Engineer: The binder covers a mostly helical surface of a ChlI/MoxR AAA lid domain-containing protein from a Planctomycetaceae bacterium, where alanines and larger hydrophobic residues lie among charged side chains.

The target sequence is: MVKDILVEPQLLEYIAKIIVNTRENQFLYLGASPRASLALLTASKAFAAIRGRDFVTPEDIKEASYAVLRHRVMVSPEREMEGLTADEIIKQILETIEIPR

The starting minibinder, of 88 residues, is: DKEKYYDEFAEAIRNKDLEKAKEVIANALKELIEEIKKLPGGKEQAAKVAEIVKNGEKLYHNAPDDEKVERLFAAFAFYEFAYRLFLQ

In silico complex, binder last:
């Protein structure tokens, strides 16, 4: 039986900030839909579960961000021609966002 | 072959073919579980993966249609994560 996985409200805010930042990032032609927050939340819980925890951590969210968002964003053509990847942009977004207290 | 499933999933999503995307994910996860079983202590770990997969399938089946695609993205993300965790 799968345990209920706890997600603190501050981490829900963190997820929302990540999604908003993909929509405002100058290197992305197309950011992630607001509905992608459900995908990110769901993946984060699964990552916690397989690691034996009944709560999500910021690291679960960061790792889920790569796996989910690389399929949901489009790098601008100019930056893509320069070799910039979705993963690199996701990394920059994660480094910029302060983890909610 | 993780690259094969990645390409098939991406194509299915581009085509908005949720049934194909679900099939790709199911095949990828089935193969992953069998490969985990081959590892030392792998039967217990494969059982945990299988339980998470079964729960995800239940949530997908019961989800509103406008949420089903997000469940598929989460499932494939889990496949990629679990592959890296156990088999990379």
């Amino acid at each position: 039986m799968v345990k209920d996985i706890l997600v603190e409200p501050q981490l829900l805010e963190y997820i929302a900030k990540i999604i908003v930042n993909t929509r405002e990032n100058q290197f992305l032609y197309l950011g992630a839909s607001p509905r992608a927050s459900l995908a990110l939340l769901t993946a984060s819980k699964a990552f916690a579960a397989i690691r034996g925890r009944d709560f999500v951590t910021p690291e679960d969210i960061k790792e889920a961000s790569y796996a989910v968002l690389r399929h949901r964003v489009m790098v601008s053509p100019e930056r893509e021609m320069e070799g910039l990847t979705a993963d690199e942009i996701i990394k920059q977004i994660l480094e910029t966002i302060e983890i909610p207290r | 072959d993780k690259e094969k499933y990645y390409d098939e999933f991406a194509e299915a999503i581009r085509n908005k073919d949720l049934e194909k995307a679900k099939e790709v994910i199911a095949n990828a996860l089935k193969e992953l579980i069998e490969e985990i079983k081959k590892l030392p202590g792998g039967k217990e770990q494969a059982a945990k993966v299988a339980e998470i997969v079964k729960n995800g399938e239940k949530l997908y089946h019961n989800a509103p249609d406008d949420e089903k695609v997000e469940r598929l993205f989460a499932a494939f993300a889990f496949y990629e994560f679990a592959y890296r965790l156990f088999l990379q």

How do they meet?

Analyst: The binder's fourth helix runs from target Arg35 and Arg72, across Ala39, Thr42 and Ala43, to Phe47 and Ile50, with support from its first and third helices. All structures and outcomes here are computed by a model, and nothing is measured in a lab.

Engineer: What does Ile36Val do in the binder's second helix?

Analyst: It is predicted to weaken binding greatly, leaving no reliable placement on the target. Ile36 has no steady target contact, so the interface does not explain this, though its extra carbon may support the binder's fold. The start remains the working design.

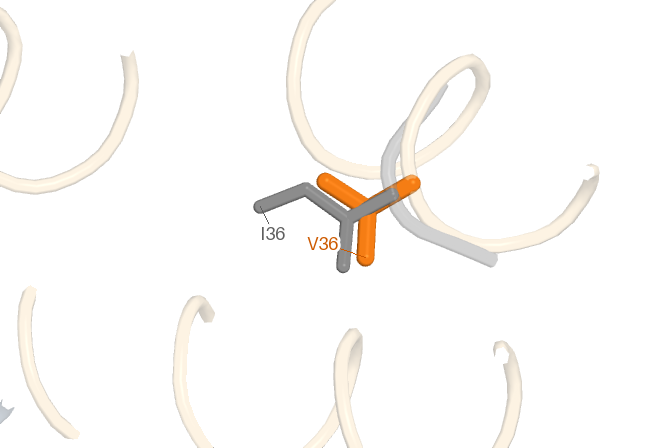
Ile36Val is overlaid on the earlier pose, with old side chains gray and new ones orange throughout, and target residues blue when near enough to draw, which none is here. Each close-up shows one of several predicted models, with close polar atoms joined by dashes; the text goes by what most predictions agree on, which may be fewer bonds.

Engineer: And Phe81Leu, in the fourth helix?

Analyst: That mutation is predicted to strengthen binding. Phenylalanine lies against target Phe47, Ile50 and Arg51, whereas leucine keeps Phe47 and meets Glu63 and Ala64, perhaps fitting better between these helices. Binder Lys48 also gains contact with target Ile50. Leu81 enters the working design.

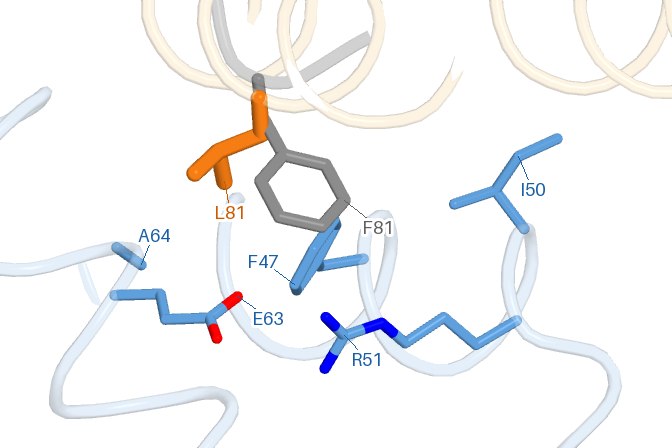
Phe81Leu is shown with target Phe47, Ile50, Arg51, Glu63 and Ala64.

Engineer: What about Phe73Gln, on the same helix?

Analyst: Predicted binding is much weaker, so Phe73 stays. Its ring rests against target His71 and Arg72. Glutamine hydrogen-bonds to Arg72 but loses His71, as does binder Phe9. A hydrogen bond apparently cannot replace the broad ring.

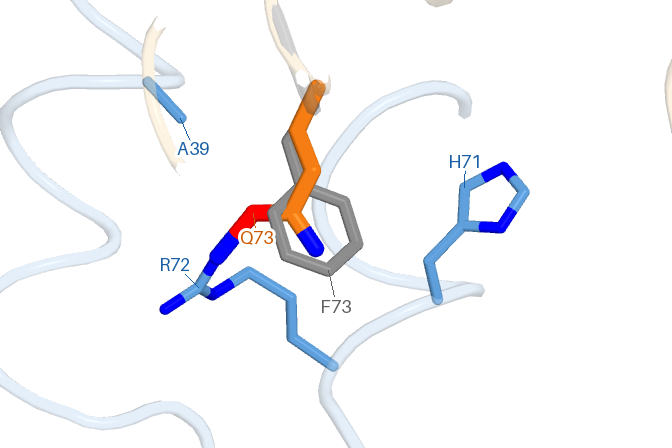
Phe73Gln is shown with target Ala39, His71 and Arg72.

Engineer: How does Ala77Phe fare, one turn along?

Analyst: It is predicted to weaken binding sharply and is dropped. Alanine sits against target Ala67, and with phenylalanine the model finds no convincing complex. There is probably no room for a ring.

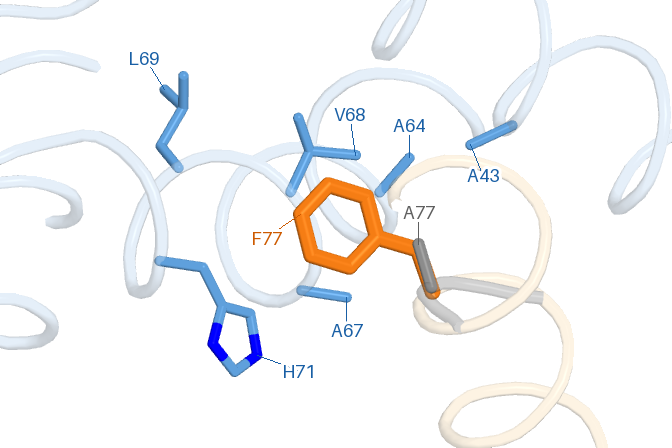
Ala77Phe is overlaid on the earlier pose near target Ala43, Ala64, Ala67, Val68 and His71.

Engineer: What happens with Glu70Asp, earlier in that helix?

Analyst: Modelled binding weakens greatly, so Glu70 is kept. It touches target Arg35, Leu38 and Ala39 and forms a salt bridge with Arg72. The aspartate design has no dependable pose, which suggests that the charge needs glutamate's longer reach.

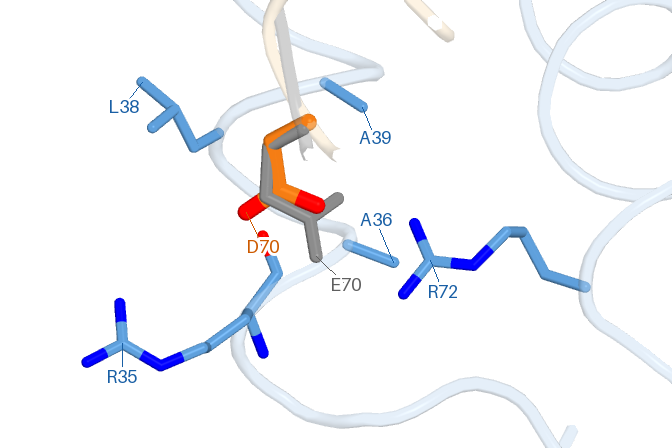
Glu70Asp is overlaid on the earlier pose near target Arg35, Leu38, Ala39 and Arg72.

Engineer: And Phe73Met?

Analyst: It is predicted to weaken binding, though less than glutamine, and is not kept. Methionine retains both target partners, His71 and Arg72, so the contacts alone give no explanation. A flexible chain may cover them less well than a flat ring.

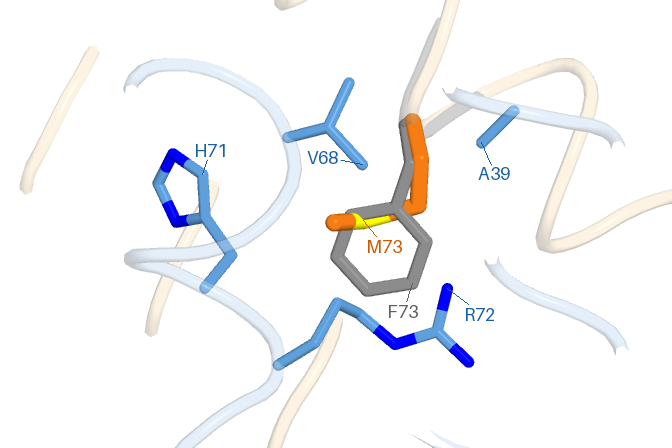
Phe73Met is shown with target Ala39, Val68, His71 and Arg72.

Engineer: What does Glu51Met do in the third helix?

Analyst: Predicted binding is about the same. Glutamate only grazes target Met1, while methionine settles against it, and binder Phe76 loses contact with target His71. Covering that terminal loop residue seems to offer little, and Glu51 stays.

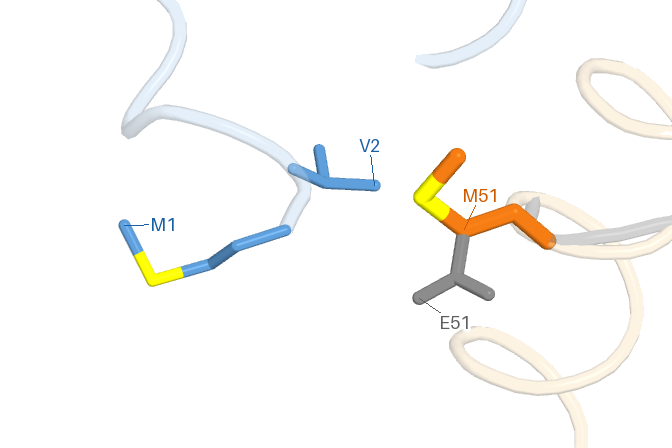
Glu51Met is shown with target Met1 and Val2.

Engineer: How about Glu70Gln?

Analyst: The prediction is far weaker binding, with no trustworthy pose, so it is discarded. Glutamine has glutamate's length but no charge, pointing to the salt bridge with target Arg72 as the likely loss.

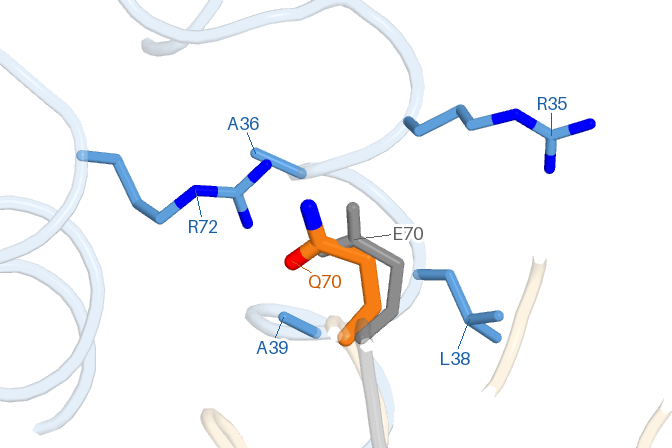
Glu70Gln is overlaid on the earlier pose near target Arg35, Leu38, Ala39 and Arg72.

Engineer: And Phe73Trp?

Analyst: This is predicted to strengthen binding, and Trp73 joins Leu81 in the working design. Tryptophan keeps target His71 and Arg72, and binder Glu80 gains contact with His71, although binder Tyr6, Phe9 and Lys48 each lose a contact. Aromatic faces suit histidine and arginine, and the larger one plausibly covers them better.

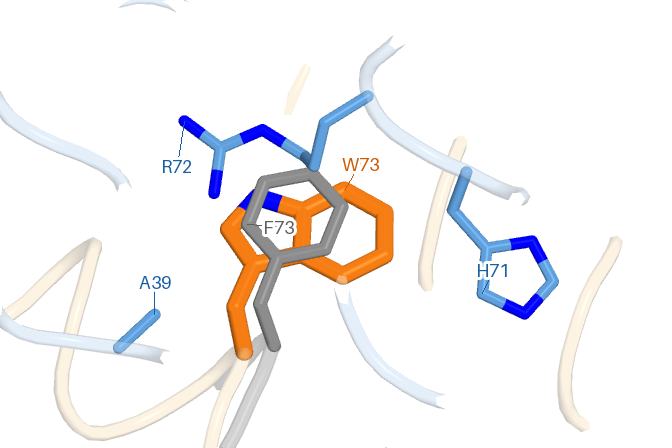
Phe73Trp is shown with target Ala39, His71 and Arg72.

Engineer: What comes of Arg71Leu, in the binder's fourth helix?

Analyst: It is predicted to strengthen binding greatly and is carried forward. Arginine only brushes target Thr42 in the working design, while leucine nestles against it. Binder Val49 also gains target Ile50, and Leu81 regains Glu63 and Ala64. Leucine may suit threonine's methyl group while removing a positive charge from an arginine-rich interface.

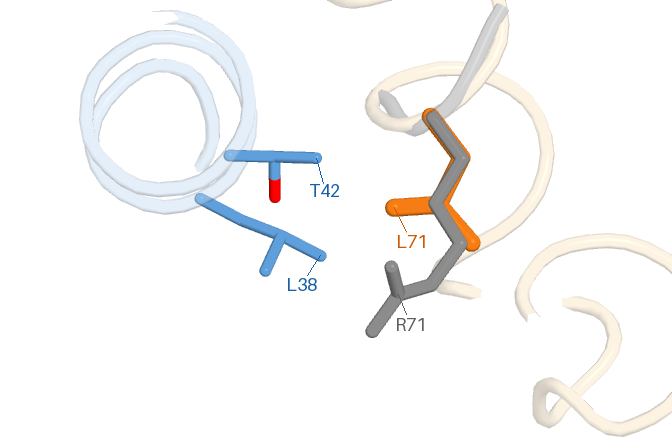
Arg71Leu is shown with target Leu38 and Thr42.

Engineer: And Ala74Ile, a turn further on?

Analyst: Binding is expected to weaken severely, so Ala74 stays. Its methyl group fits among target Ala39, Thr42 and Ala43. With isoleucine the binder cannot be placed reliably, probably because the branched chain holds the helices apart.

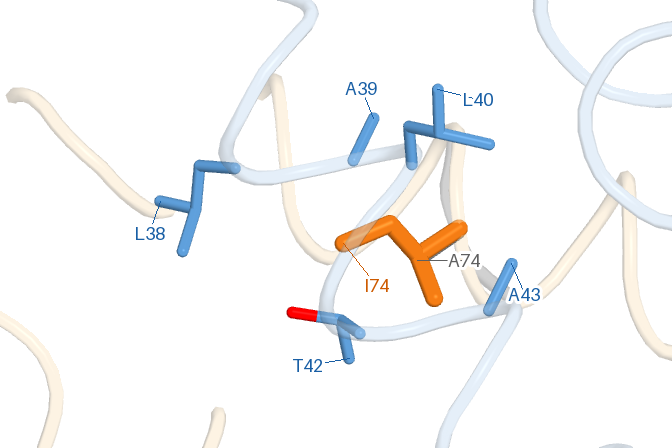
Ala74Ile is overlaid on the earlier pose near target Ala39, Thr42 and Ala43.

Engineer: What about Lys48Ser, in the third helix?

Analyst: It leaves predicted binding essentially unchanged and is not adopted. Both side chains merely skim target Ile50, so little seems to depend on either.

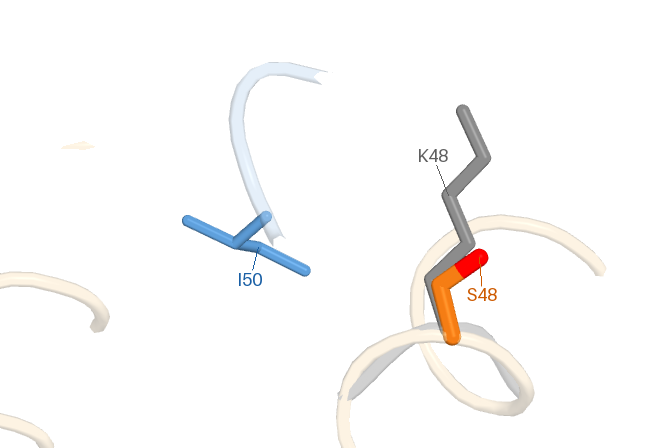
Lys48Ser is shown with target Ile50.

Engineer: And Phe76Tyr, in the fourth?

Analyst: Computed binding hardly moves. Tyrosine lies against target His71, which phenylalanine scarcely reaches, but the closer contact brings no evident benefit. The working design keeps Phe76.

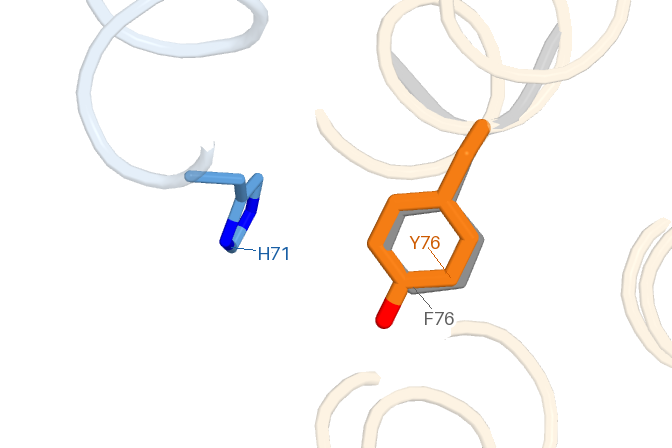
Phe76Tyr is shown with target His71.

Engineer: How does Leu71Lys compare?

Analyst: It is predicted to weaken binding greatly. Leucine's fit against target Thr42 gives way to a complex with no reliable arrangement. Since arginine also trails leucine, this position appears to prefer a hydrophobic side chain to a long, positive one. Leu71 stays.

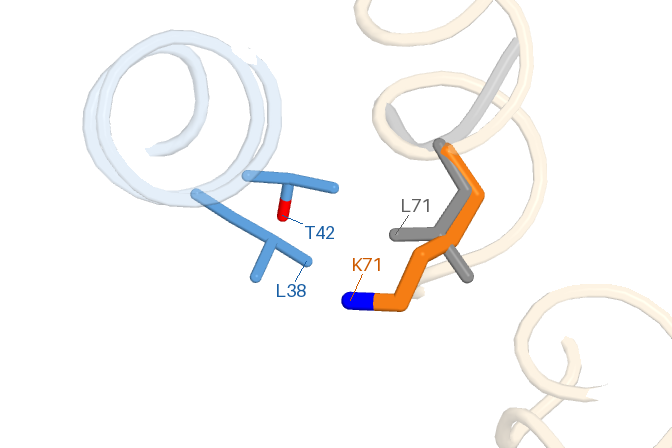
Leu71Lys is overlaid on the earlier pose near target Leu38 and Thr42.

Engineer: What does Glu67Met do, near the start of that helix?

Analyst: Predicted binding weakens, so Glu67 remains. Both residues contact target Leu38. Binder Asp66 gains a salt bridge with target Arg35, while binder Leu85, at the far end, loses target Ile50. The helix may shift, but the cause is unclear.

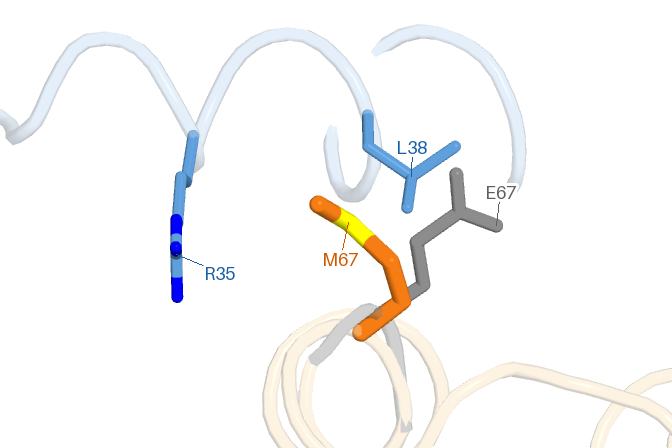
Glu67Met is shown with target Arg35 and Leu38.

Engineer: And Glu70Phe?

Analyst: The model predicts much weaker binding, and the mutation is dropped. The ring touches target Arg35, Ala36, Leu38 and Arg72 but cannot form the salt bridge. Binder Trp73 also loses target Arg72, and Leu81 loses Ala64 and Ala67. Bulk seems no substitute for a well-placed charge.

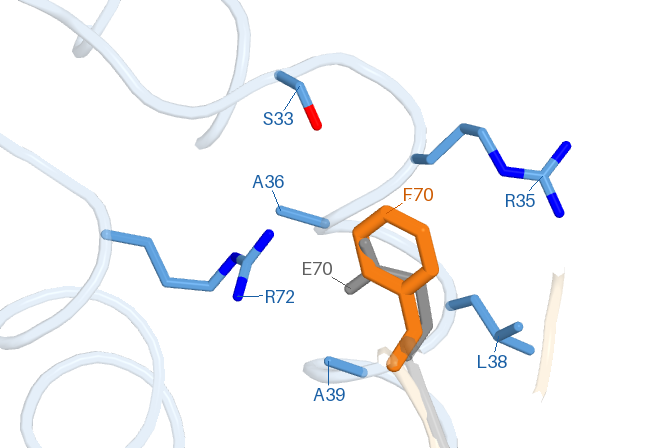
Glu70Phe is shown with target Arg35, Ala36, Leu38, Ala39 and Arg72.

Engineer: What about Phe76Val?

Analyst: No real change in binding is predicted, and Phe76 stays. Either residue makes only glancing contact with target His71. Binder Tyr6 gains a hydrogen bond to that histidine, while binder Val49, Asp66 and Leu81 each lose a contact. A ring appears optional here.

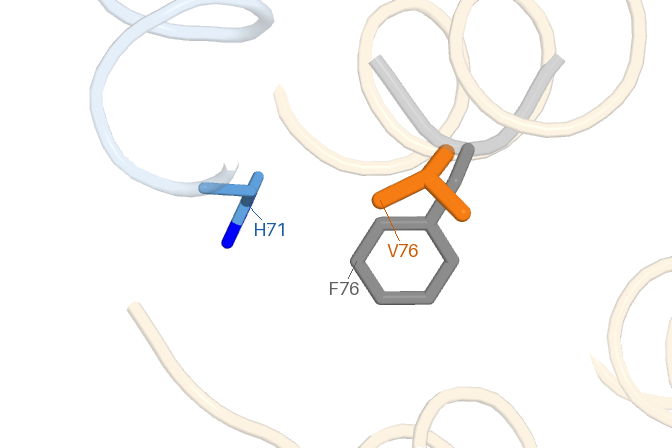
Phe76Val is shown with target His71.

Engineer: And Lys58Ile, in the third helix?

Analyst: Modelled binding stays about level, consistent with neither residue steadily touching the target. Lys58 is retained.

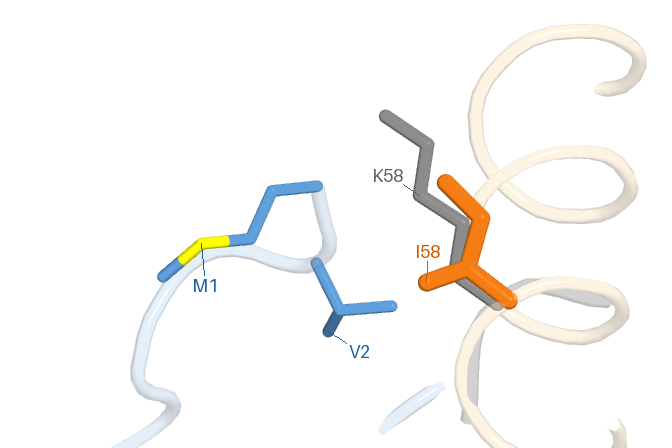
Lys58Ile is shown with target Met1 and Val2.

Engineer: Which design is best overall?

Analyst: The one combining Phe81Leu, Phe73Trp and Arg71Leu. It is predicted to bind far more strongly than the start, with a confidently modelled interface.

Its sequence is: DKEKYYDEFAEAIRNKDLEKAKEVIANALKELIEEIKKLPGGKEQAAKVAEIVKNGEKLYHNAPDDEKVELLWAAFAFYELAYRLFLQ

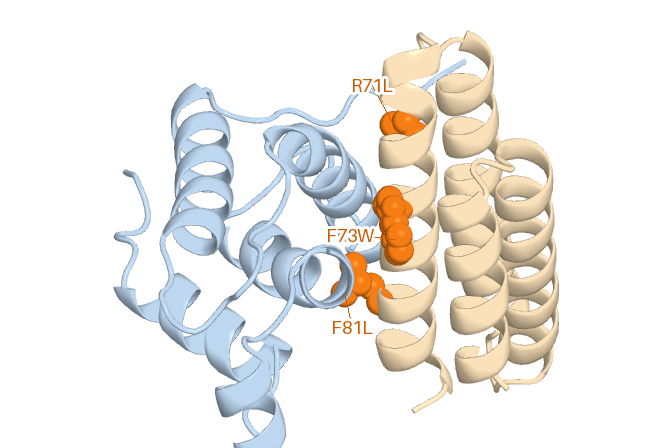
The final complex has the target in pale blue and the binder in pale orange, with binder Leu71, Trp73 and Leu81 as orange spheres.

Engineer: So what does this target want from a binder?

Analyst: The predictions favor a closely seated helix with glutamate at binder position 70 to reach target Arg72, and a large aromatic at 73 to cover target His71 and Arg72. They favor leucine at 71 against target Thr42, leucine at 81 beside target Phe47, and small alanines at 74 and 77, where the helices approach closely.

In the final model, binder Val49, Ile52, Phe78, Leu85 and Phe86 also surround target Ile50, while binder Glu80 and Arg84 form salt bridges with target Arg70 and Glu63 respectively, though no mutation tests these binder residues.

The predictions argue against bulk at binder positions 74 and 77, positive charge at 71, losing the ring at 73, and shortening or neutralizing Glu70. They also disfavor methionine at 67 and valine at 36, even though the latter lies away from the interface. The mutations tried at 48, 51, 58 and 76 make little predicted difference.